# Editing a helical minibinder against a phasin family protein

The starting design was a 94-residue minibinder with two long helices lying against a phasin family protein from Gammaproteobacteria. All structures and binding outcomes here are computed predictions, and none comes from an assay.

Target sequence: MNDTMMQPLESMKAMLNMQADALSKTVEAQQKAGEAFTEFFRTEASKAQSLKSPEEFLEFNVSSCQKLFELLKSQGEVFNSVAEETREAVMKMYTPASK

Starting binder sequence: SKKLKKKLKKQIKKDLKDIKKAIDEFVKARAKKAKELFGDKLDDDDLDKLLKLIKKLGKKMYDAVADFYLDQAEVLEYVNTDMIVEVEDADDDD

In helix 1, the binder's Phe26 lay against target Phe41 and Phe60, while its Leu37 and Phe38 covered target Pro54 and Phe57. Helix 2 ran back along target Phe37, Leu72 and Phe79 toward Val90. Each variant was compared with the parent sequence, the best design up to that point.

## L4E, I23H, R30K and Q72N

L4E, I23H, R30K and Q72N left predicted binding about the same. In helix 1, Lys30 kept arginine's hydrogen bond to target Asn61 and added contact with target Phe60. Binder Glu4, His23 and Asn72 still met target Leu23, Phe41 and Phe79, respectively.

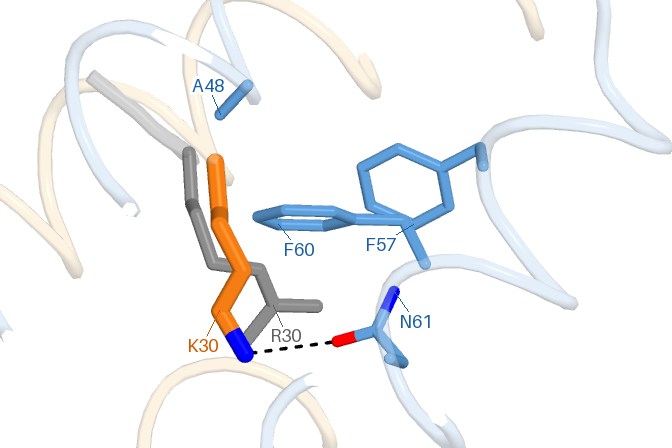
R30K near target Phe57, Phe60 and Asn61, with the old side chain gray, the new one orange and target residues blue. Dashes in these pictures mark polar contacts in a single prediction; the description keeps to bonds found in a majority of the models.

## L4F, Q72N, A73E and N80L

With L4F, Q72N, A73E and N80L, predicted affinity hardly moved. Binder Phe4 and Asn72 kept their predecessors' partners, target Leu23 and Phe79. Positions 73 and 80 in helix 2 made little contact before or after, which may explain their tolerance.

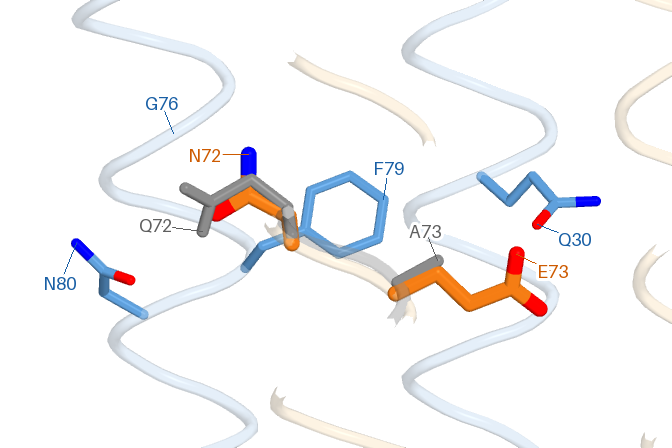
Q72N and A73E with target Gln30 and Phe79.

## F26R, A29V, F68K and M83L

The variant with F26R, A29V, F68K and M83L was predicted to bind about as well as the parent sequence. Binder Arg26 traded aromatic packing for a salt bridge to target Glu44 and a hydrogen bond to target Ser64. In helix 2, Lys68 retained only target Leu72 from phenylalanine's broad patch. Binder Val29 reached target Ala48 and Gln49, and Leu83 added target Thr86, so gains may have offset losses.

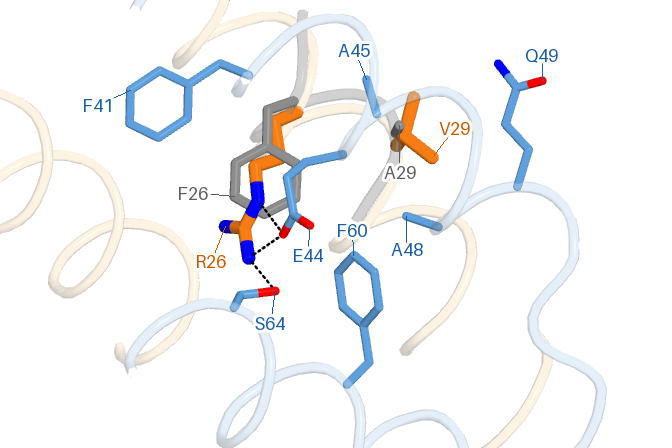
F26R and A29V with target Phe41, Glu44, Gln49 and Ser64.

## D15R, L37Q and F38Q

D15R, L37Q and F38Q made predicted binding much weaker. At the end of helix 1, Gln37 hydrogen-bonded to the backbone of target Leu51 but lost target Phe57, while Gln38 only grazed target Pro54 and Phe57. Polar amides probably covered this hydrophobic patch poorly, though position 15 also shifted from target Gly34 to Gln31.

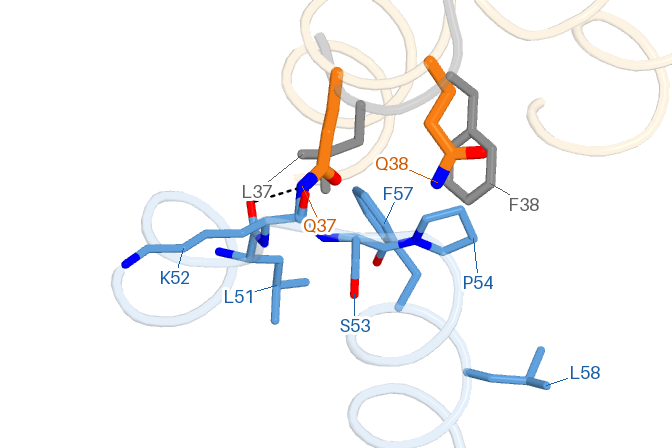
L37Q and F38Q with target Leu51, Pro54 and Phe57.

## K33Q, F68R, T81Y and E88V

For K33Q, F68R, T81Y and E88V, predicted affinity was lower. Binder Gln33 extended lysine's hydrogen bonding with target Gln49 to the backbone of Ala48 and Leu51, but stopped packing against the latter. Binder Arg68 lost target Phe37 and Gln75, a plausible cost, although the lysine variant had absorbed similar losses. Binder positions 81 and 88 stayed clear of the target.

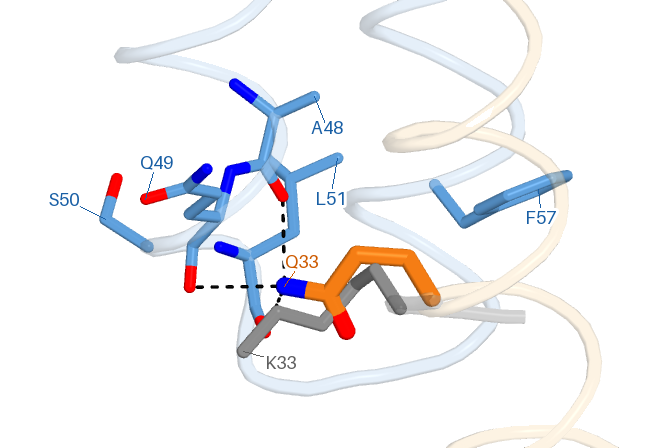
K33Q with target Ala48, Gln49, Leu51 and Phe57.

## L8I, I12T and A29E

L8I, I12T and A29E, all in helix 1, had no clear effect on predicted binding. Binder Ile8 settled against target Thr26 and Thr12 hydrogen-bonded to target Gln30, where the old residues had made only glancing contact. Binder Glu29 added target Gln49, but these extra contacts brought no evident benefit.

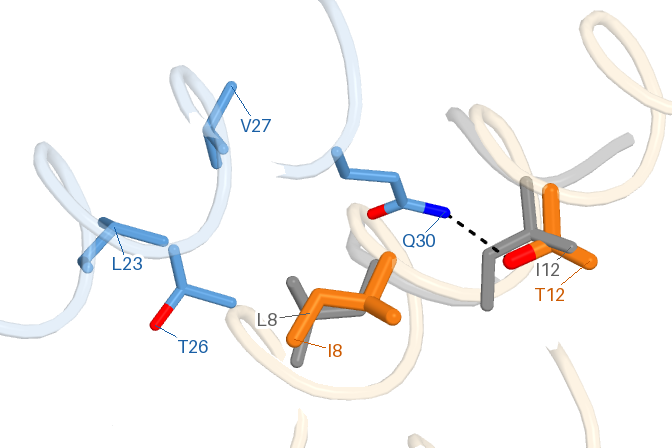
L8I and I12T with target Thr26 and Gln30.

## I23V, Q72N and T81N

By the model, I23V, Q72N and T81N left the design about as likely to bind. The shorter binder residues Val23 and Asn72 still reached target Phe41 and Phe79, respectively, and position 81 remained outside the interface.

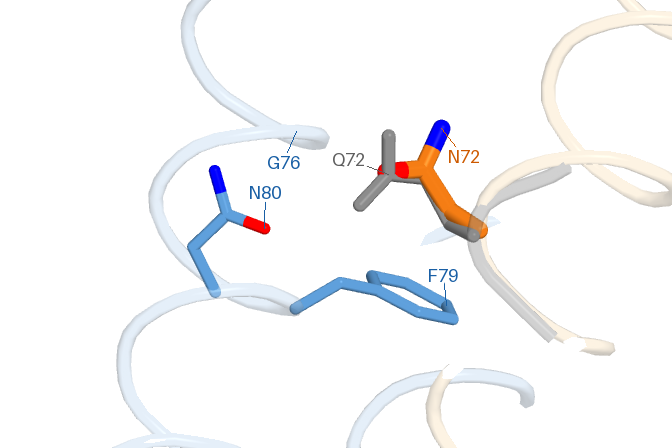
Q72N beside target Gly76, Phe79 and Asn80.

## L4F, L57F, F68W and V87H

Predicted affinity after L4F, L57F, F68W and V87H was essentially unchanged. Binder Trp68 kept phenylalanine's contacts, added target Ala33 and Phe79, and hydrogen-bonded to the backbone of target Leu72, suggesting room for a larger ring. Binder Phe4, Phe57 and His87 picked up target Thr26, Asn61 and Tyr94, respectively.

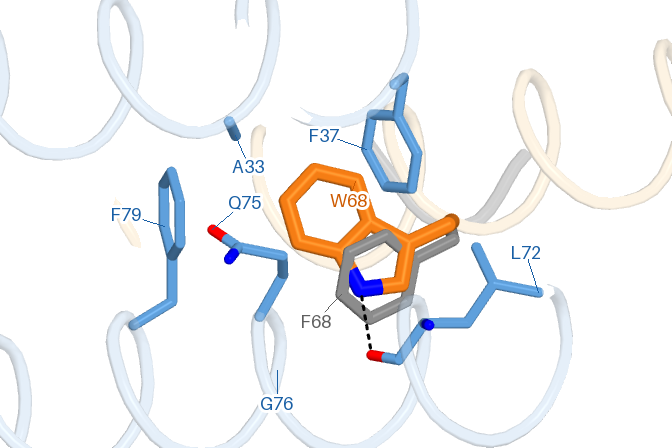
F68W with target Ala33, Phe37, Leu72 and Phe79.

## I12R, R30K and V65I

With I12R, R30K and V65I, the design was predicted to bind more tightly, and it became the parent sequence. Binder Arg12 rested against target Gln30, which isoleucine had only brushed. In helix 2, Ile65 kept target Phe37 and Phe41 and added target Leu68, perhaps filling that hydrophobic site better. Binder Lys30 again reached target Phe60, as it had in an earlier variant without a gain. No single edit could be credited.

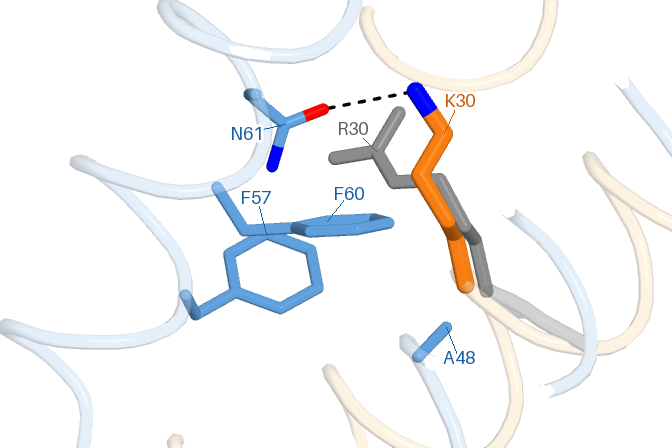
R30K with target Phe57, Phe60 and Asn61.

## L8F, I19W, F68L and D91Q

L8F, I19W, F68L and D91Q gave far lower predicted affinity. Binder Leu68 held only target Leu72, giving up Ala33, Phe37, Gln75 and Phe79. The bulky Trp19 in helix 1 gained target Gly34 and Thr38, while binder Tyr69 lost its contacts with target Gly34 and Phe37. Both lost packing and crowding may have contributed. Binder Phe8 spread onto target Leu23 and Thr26, and Gln91 made no lasting contact.

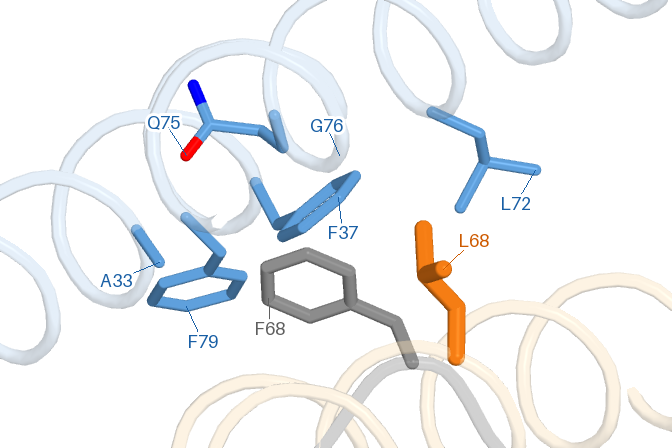
F68L with target Phe37, Leu72 and Phe79.

## K55R, L76Q and N80L

K55R, L76Q and N80L, all in helix 2, left predicted binding much as it was. Binder Gln76 lay against target Thr26 as leucine had, and position 55 stayed off the interface. Binder Leu80 gained packing against target Ala22 and Leu23 and a backbone hydrogen bond with target Gln19, to no apparent advantage.

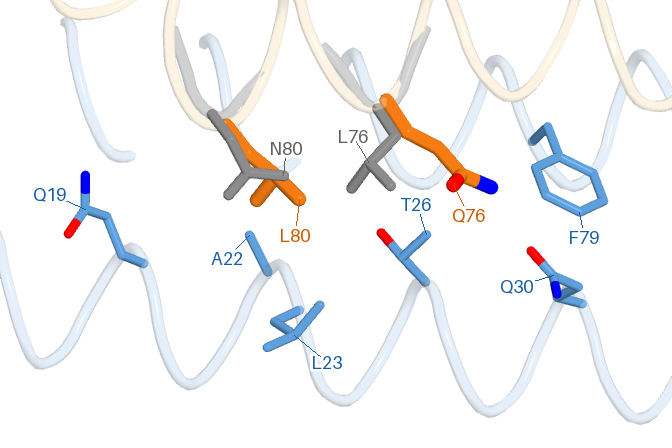
L76Q and N80L with target Gln19, Ala22, Leu23 and Thr26.

## K33F, F38L, F68E and V79S

The variant with K33F, F38L, F68E and V79S was predicted to bind far more weakly. Phenylalanine at binder position 33 could not replace lysine's hydrogen bonds to the target backbone, and both it and binder Leu38 lost target Phe57. Binder Glu68 put a charge by a largely hydrophobic patch and kept only target Leu72, while Ser79 lost target Thr86. These losses probably added up.

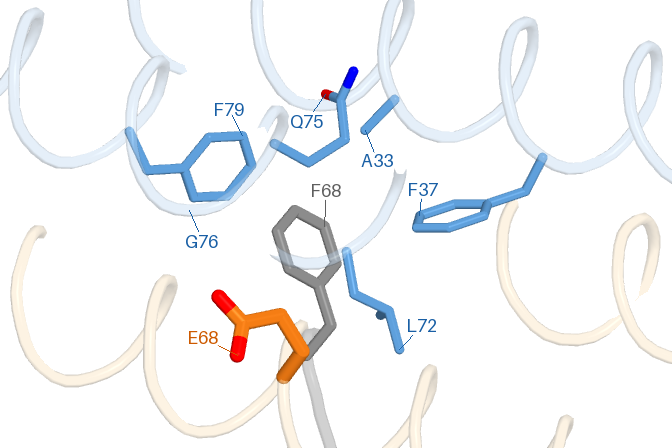
F68E with target Phe37, Leu72 and Phe79.

## S1H, R12N and A22W

S1H, R12N and A22W made the design less likely to bind, by the model. Binder Trp22 kept target Thr38 and added Arg42, Asn12 hydrogen-bonded to target Gln30, and position 1 stayed free. Binder Leu8 and Asp15 lost contacts, so tryptophan's bulk may have displaced helix 1, but the cause was uncertain.

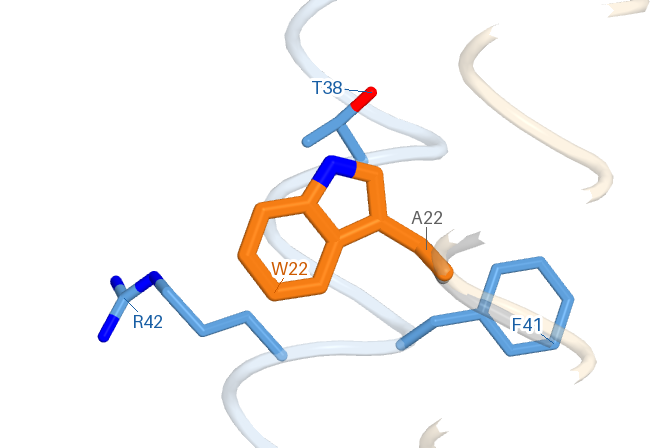
A22W with target Thr38, Phe41 and Arg42.

## S1A, F26I and D91E

Predicted binding was weaker with S1A, F26I and D91E. Binder positions 1 and 91 had little or no contact, which pointed to position 26. The shorter, branched isoleucine lost target Phe41 and Phe60 without the polar bonds arginine had formed there. Nearby binder Ala22 and Ala29 also lost their packing.

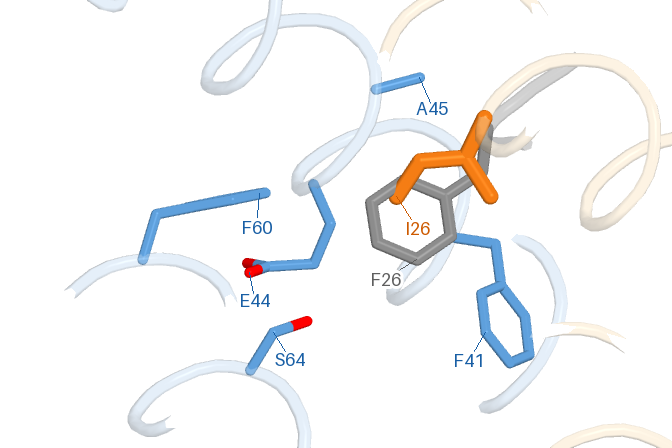
F26I with target Phe41, Glu44, Ala45 and Phe60.

## Q11S, F26M and L76I

Q11S, F26M and L76I barely altered predicted affinity. Binder Met26 lost target Phe60 but kept Phe41, suggesting that a long, flexible chain could stand in for the ring. Binder Ser11 drew back from target Gln30, while Ile76 added target Phe79.

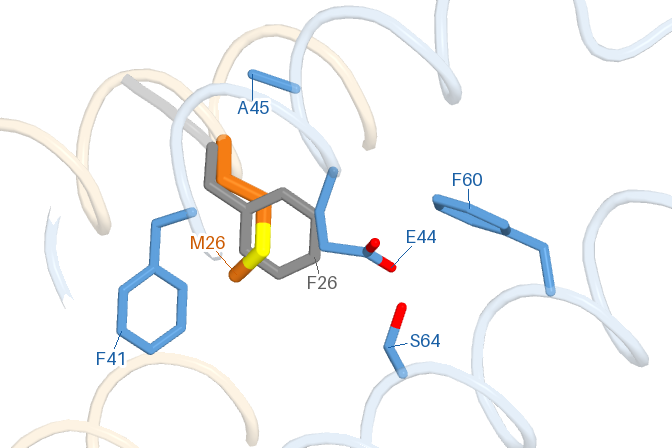
F26M with target Phe41, Glu44, Ala45 and Phe60.

## R12Q, K32T, F68W and D94K

With R12Q, K32T, F68W and D94K, the design was predicted to bind about equally well. Binder Trp68 again preserved the aromatic packing and hydrogen-bonded to the backbone of target Leu72. Binder Gln12 only skimmed target Gln30, hinting that arginine was dispensable there. Binder positions 32 and 94 made no steady contact.

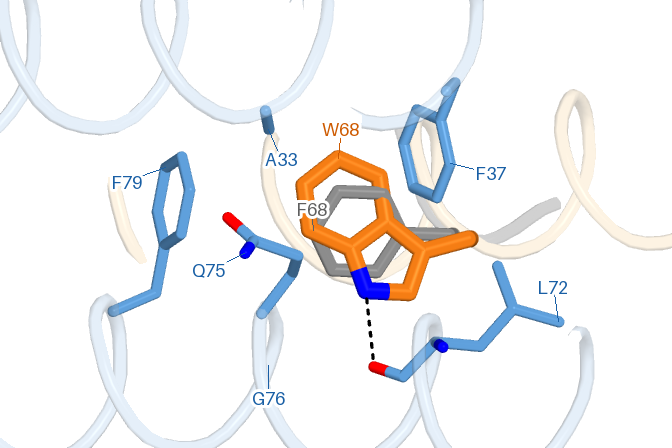
F68W with target Phe37, Leu72, Gln75 and Phe79.

## Q72T, L76Q, M83L and I84T

Q72T, L76Q, M83L and I84T, all in helix 2, gave stronger predicted binding and were carried forward into the parent sequence. Binder Gln76 now hydrogen-bonded to target Thr26 and Gln30, and Thr84 exchanged isoleucine's packing for a hydrogen bond to target Gln19. Binder Thr72 stayed on target Phe79, and Leu83 added target Thr86. Polar side chains seemed to suit this polar stretch, but L76Q and M83L had each appeared in variants without a gain, so the combination may have mattered.

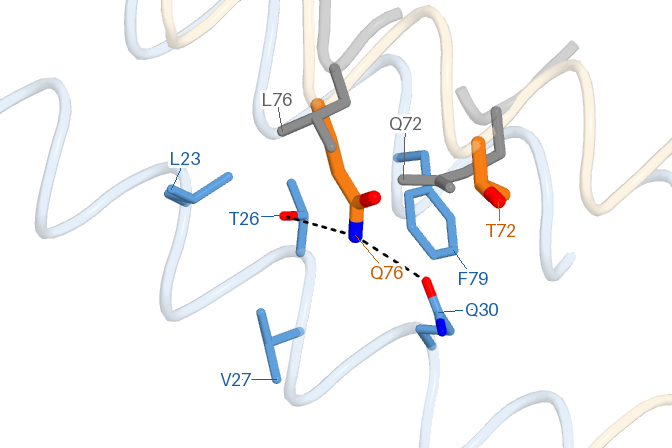
L76Q and Q72T with target Thr26, Gln30 and Phe79.

## K30M, V75D, T84I and D94M

The variant with K30M, V75D, T84I and D94M was predicted to bind worse. Binder Met30 kept target Phe57 and Phe60 but lacked lysine's amine to hydrogen-bond with target Asn61. Binder Ile84 lost the bond to target Gln19, and the charged Asp75 left target Phe79. Any of these could have been costly, whereas binder position 94 remained free.

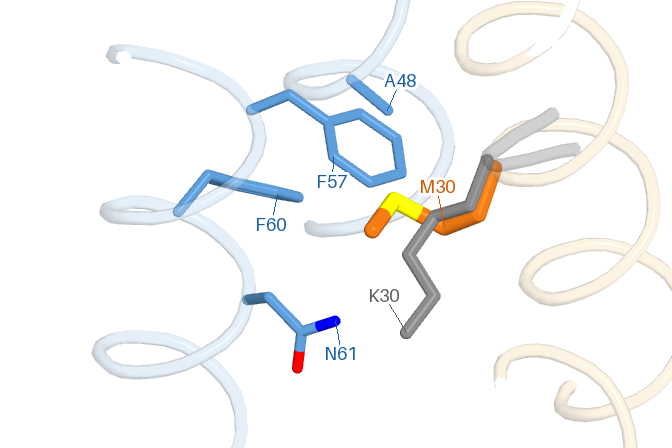
K30M with target Phe57, Phe60 and Asn61.

## L8M, I23F, F68M and A90K

After L8M, I23F, F68M and A90K, predicted affinity was much lower. Binder Met68 kept target Phe37, Leu72 and Phe79 but lost Ala33 and Gln75. The larger Phe23 stayed on target Phe41 while binder Met61 lost it, possibly through crowding. Binder Met8 gained target Leu23 and Thr26, and Lys90 made no steady contact. The contacts only partly explained so large a drop.

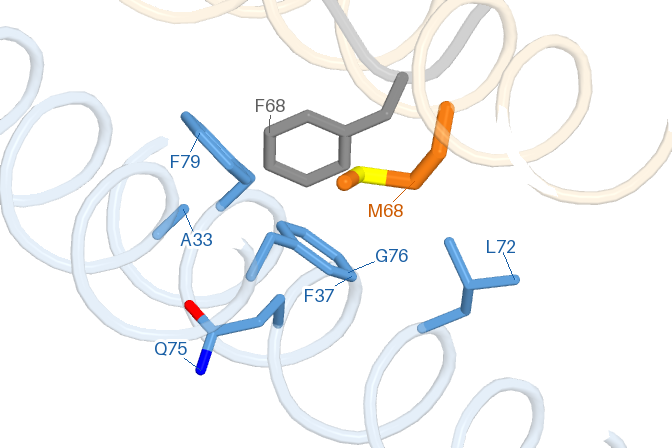
F68M with target Ala33, Phe37, Leu72 and Gln75.

## The resulting design

The best design carried I12R, R30K, V65I, Q72T, L76Q, M83L and I84T. It was predicted to bind far better than the starting design, with a confidently modelled interface.

Final binder sequence: SKKLKKKLKKQRKKDLKDIKKAIDEFVKAKAKKAKELFGDKLDDDDLDKLLKLIKKLGKKMYDAIADFYLDTAEVQEYVNTDLTVEVEDADDDD

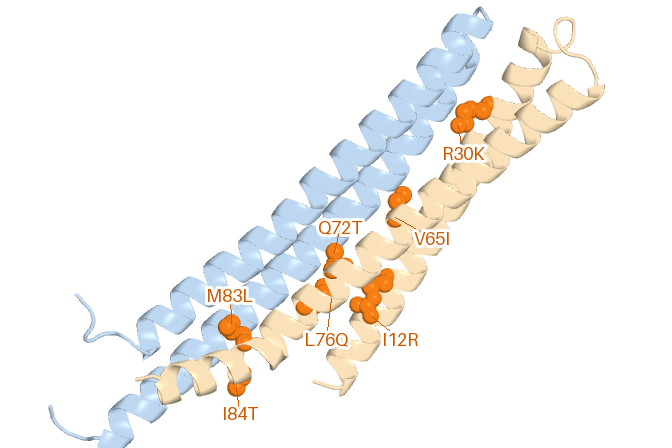
The final complex, with the target pale blue, the binder pale orange and side chains that differ from the start as orange spheres.

## What this target wants from a binder

The predictions favored hydrophobic cover for the target's aromatic residues: binder Leu37 and Phe38 over target Pro54 and Phe57, and binder Met61 and Ile65 around target Phe37, Phe41 and Leu68. Binder position 26 accepted phenylalanine, methionine or an arginine paired with target Glu44. Position 68 was safest as phenylalanine or tryptophan, since every non-aromatic replacement but lysine came in a variant with weaker predicted binding.

Around this packing, the predictions favored hydrogen-bonding side chains: binder Lys30 to target Asn61, Lys33 to the backbone of target Gln49, Gln76 to target Thr26 and Gln30, and Thr84 to target Gln19.

They argued against glutamines at binder positions 37 and 38, isoleucine at 26, large rings at 19, 22 and 23, and nonpolar replacements at 30 and 33. Because edits always came in groups, these preferences remained inferences, and extra contacts alone often left predicted affinity unchanged.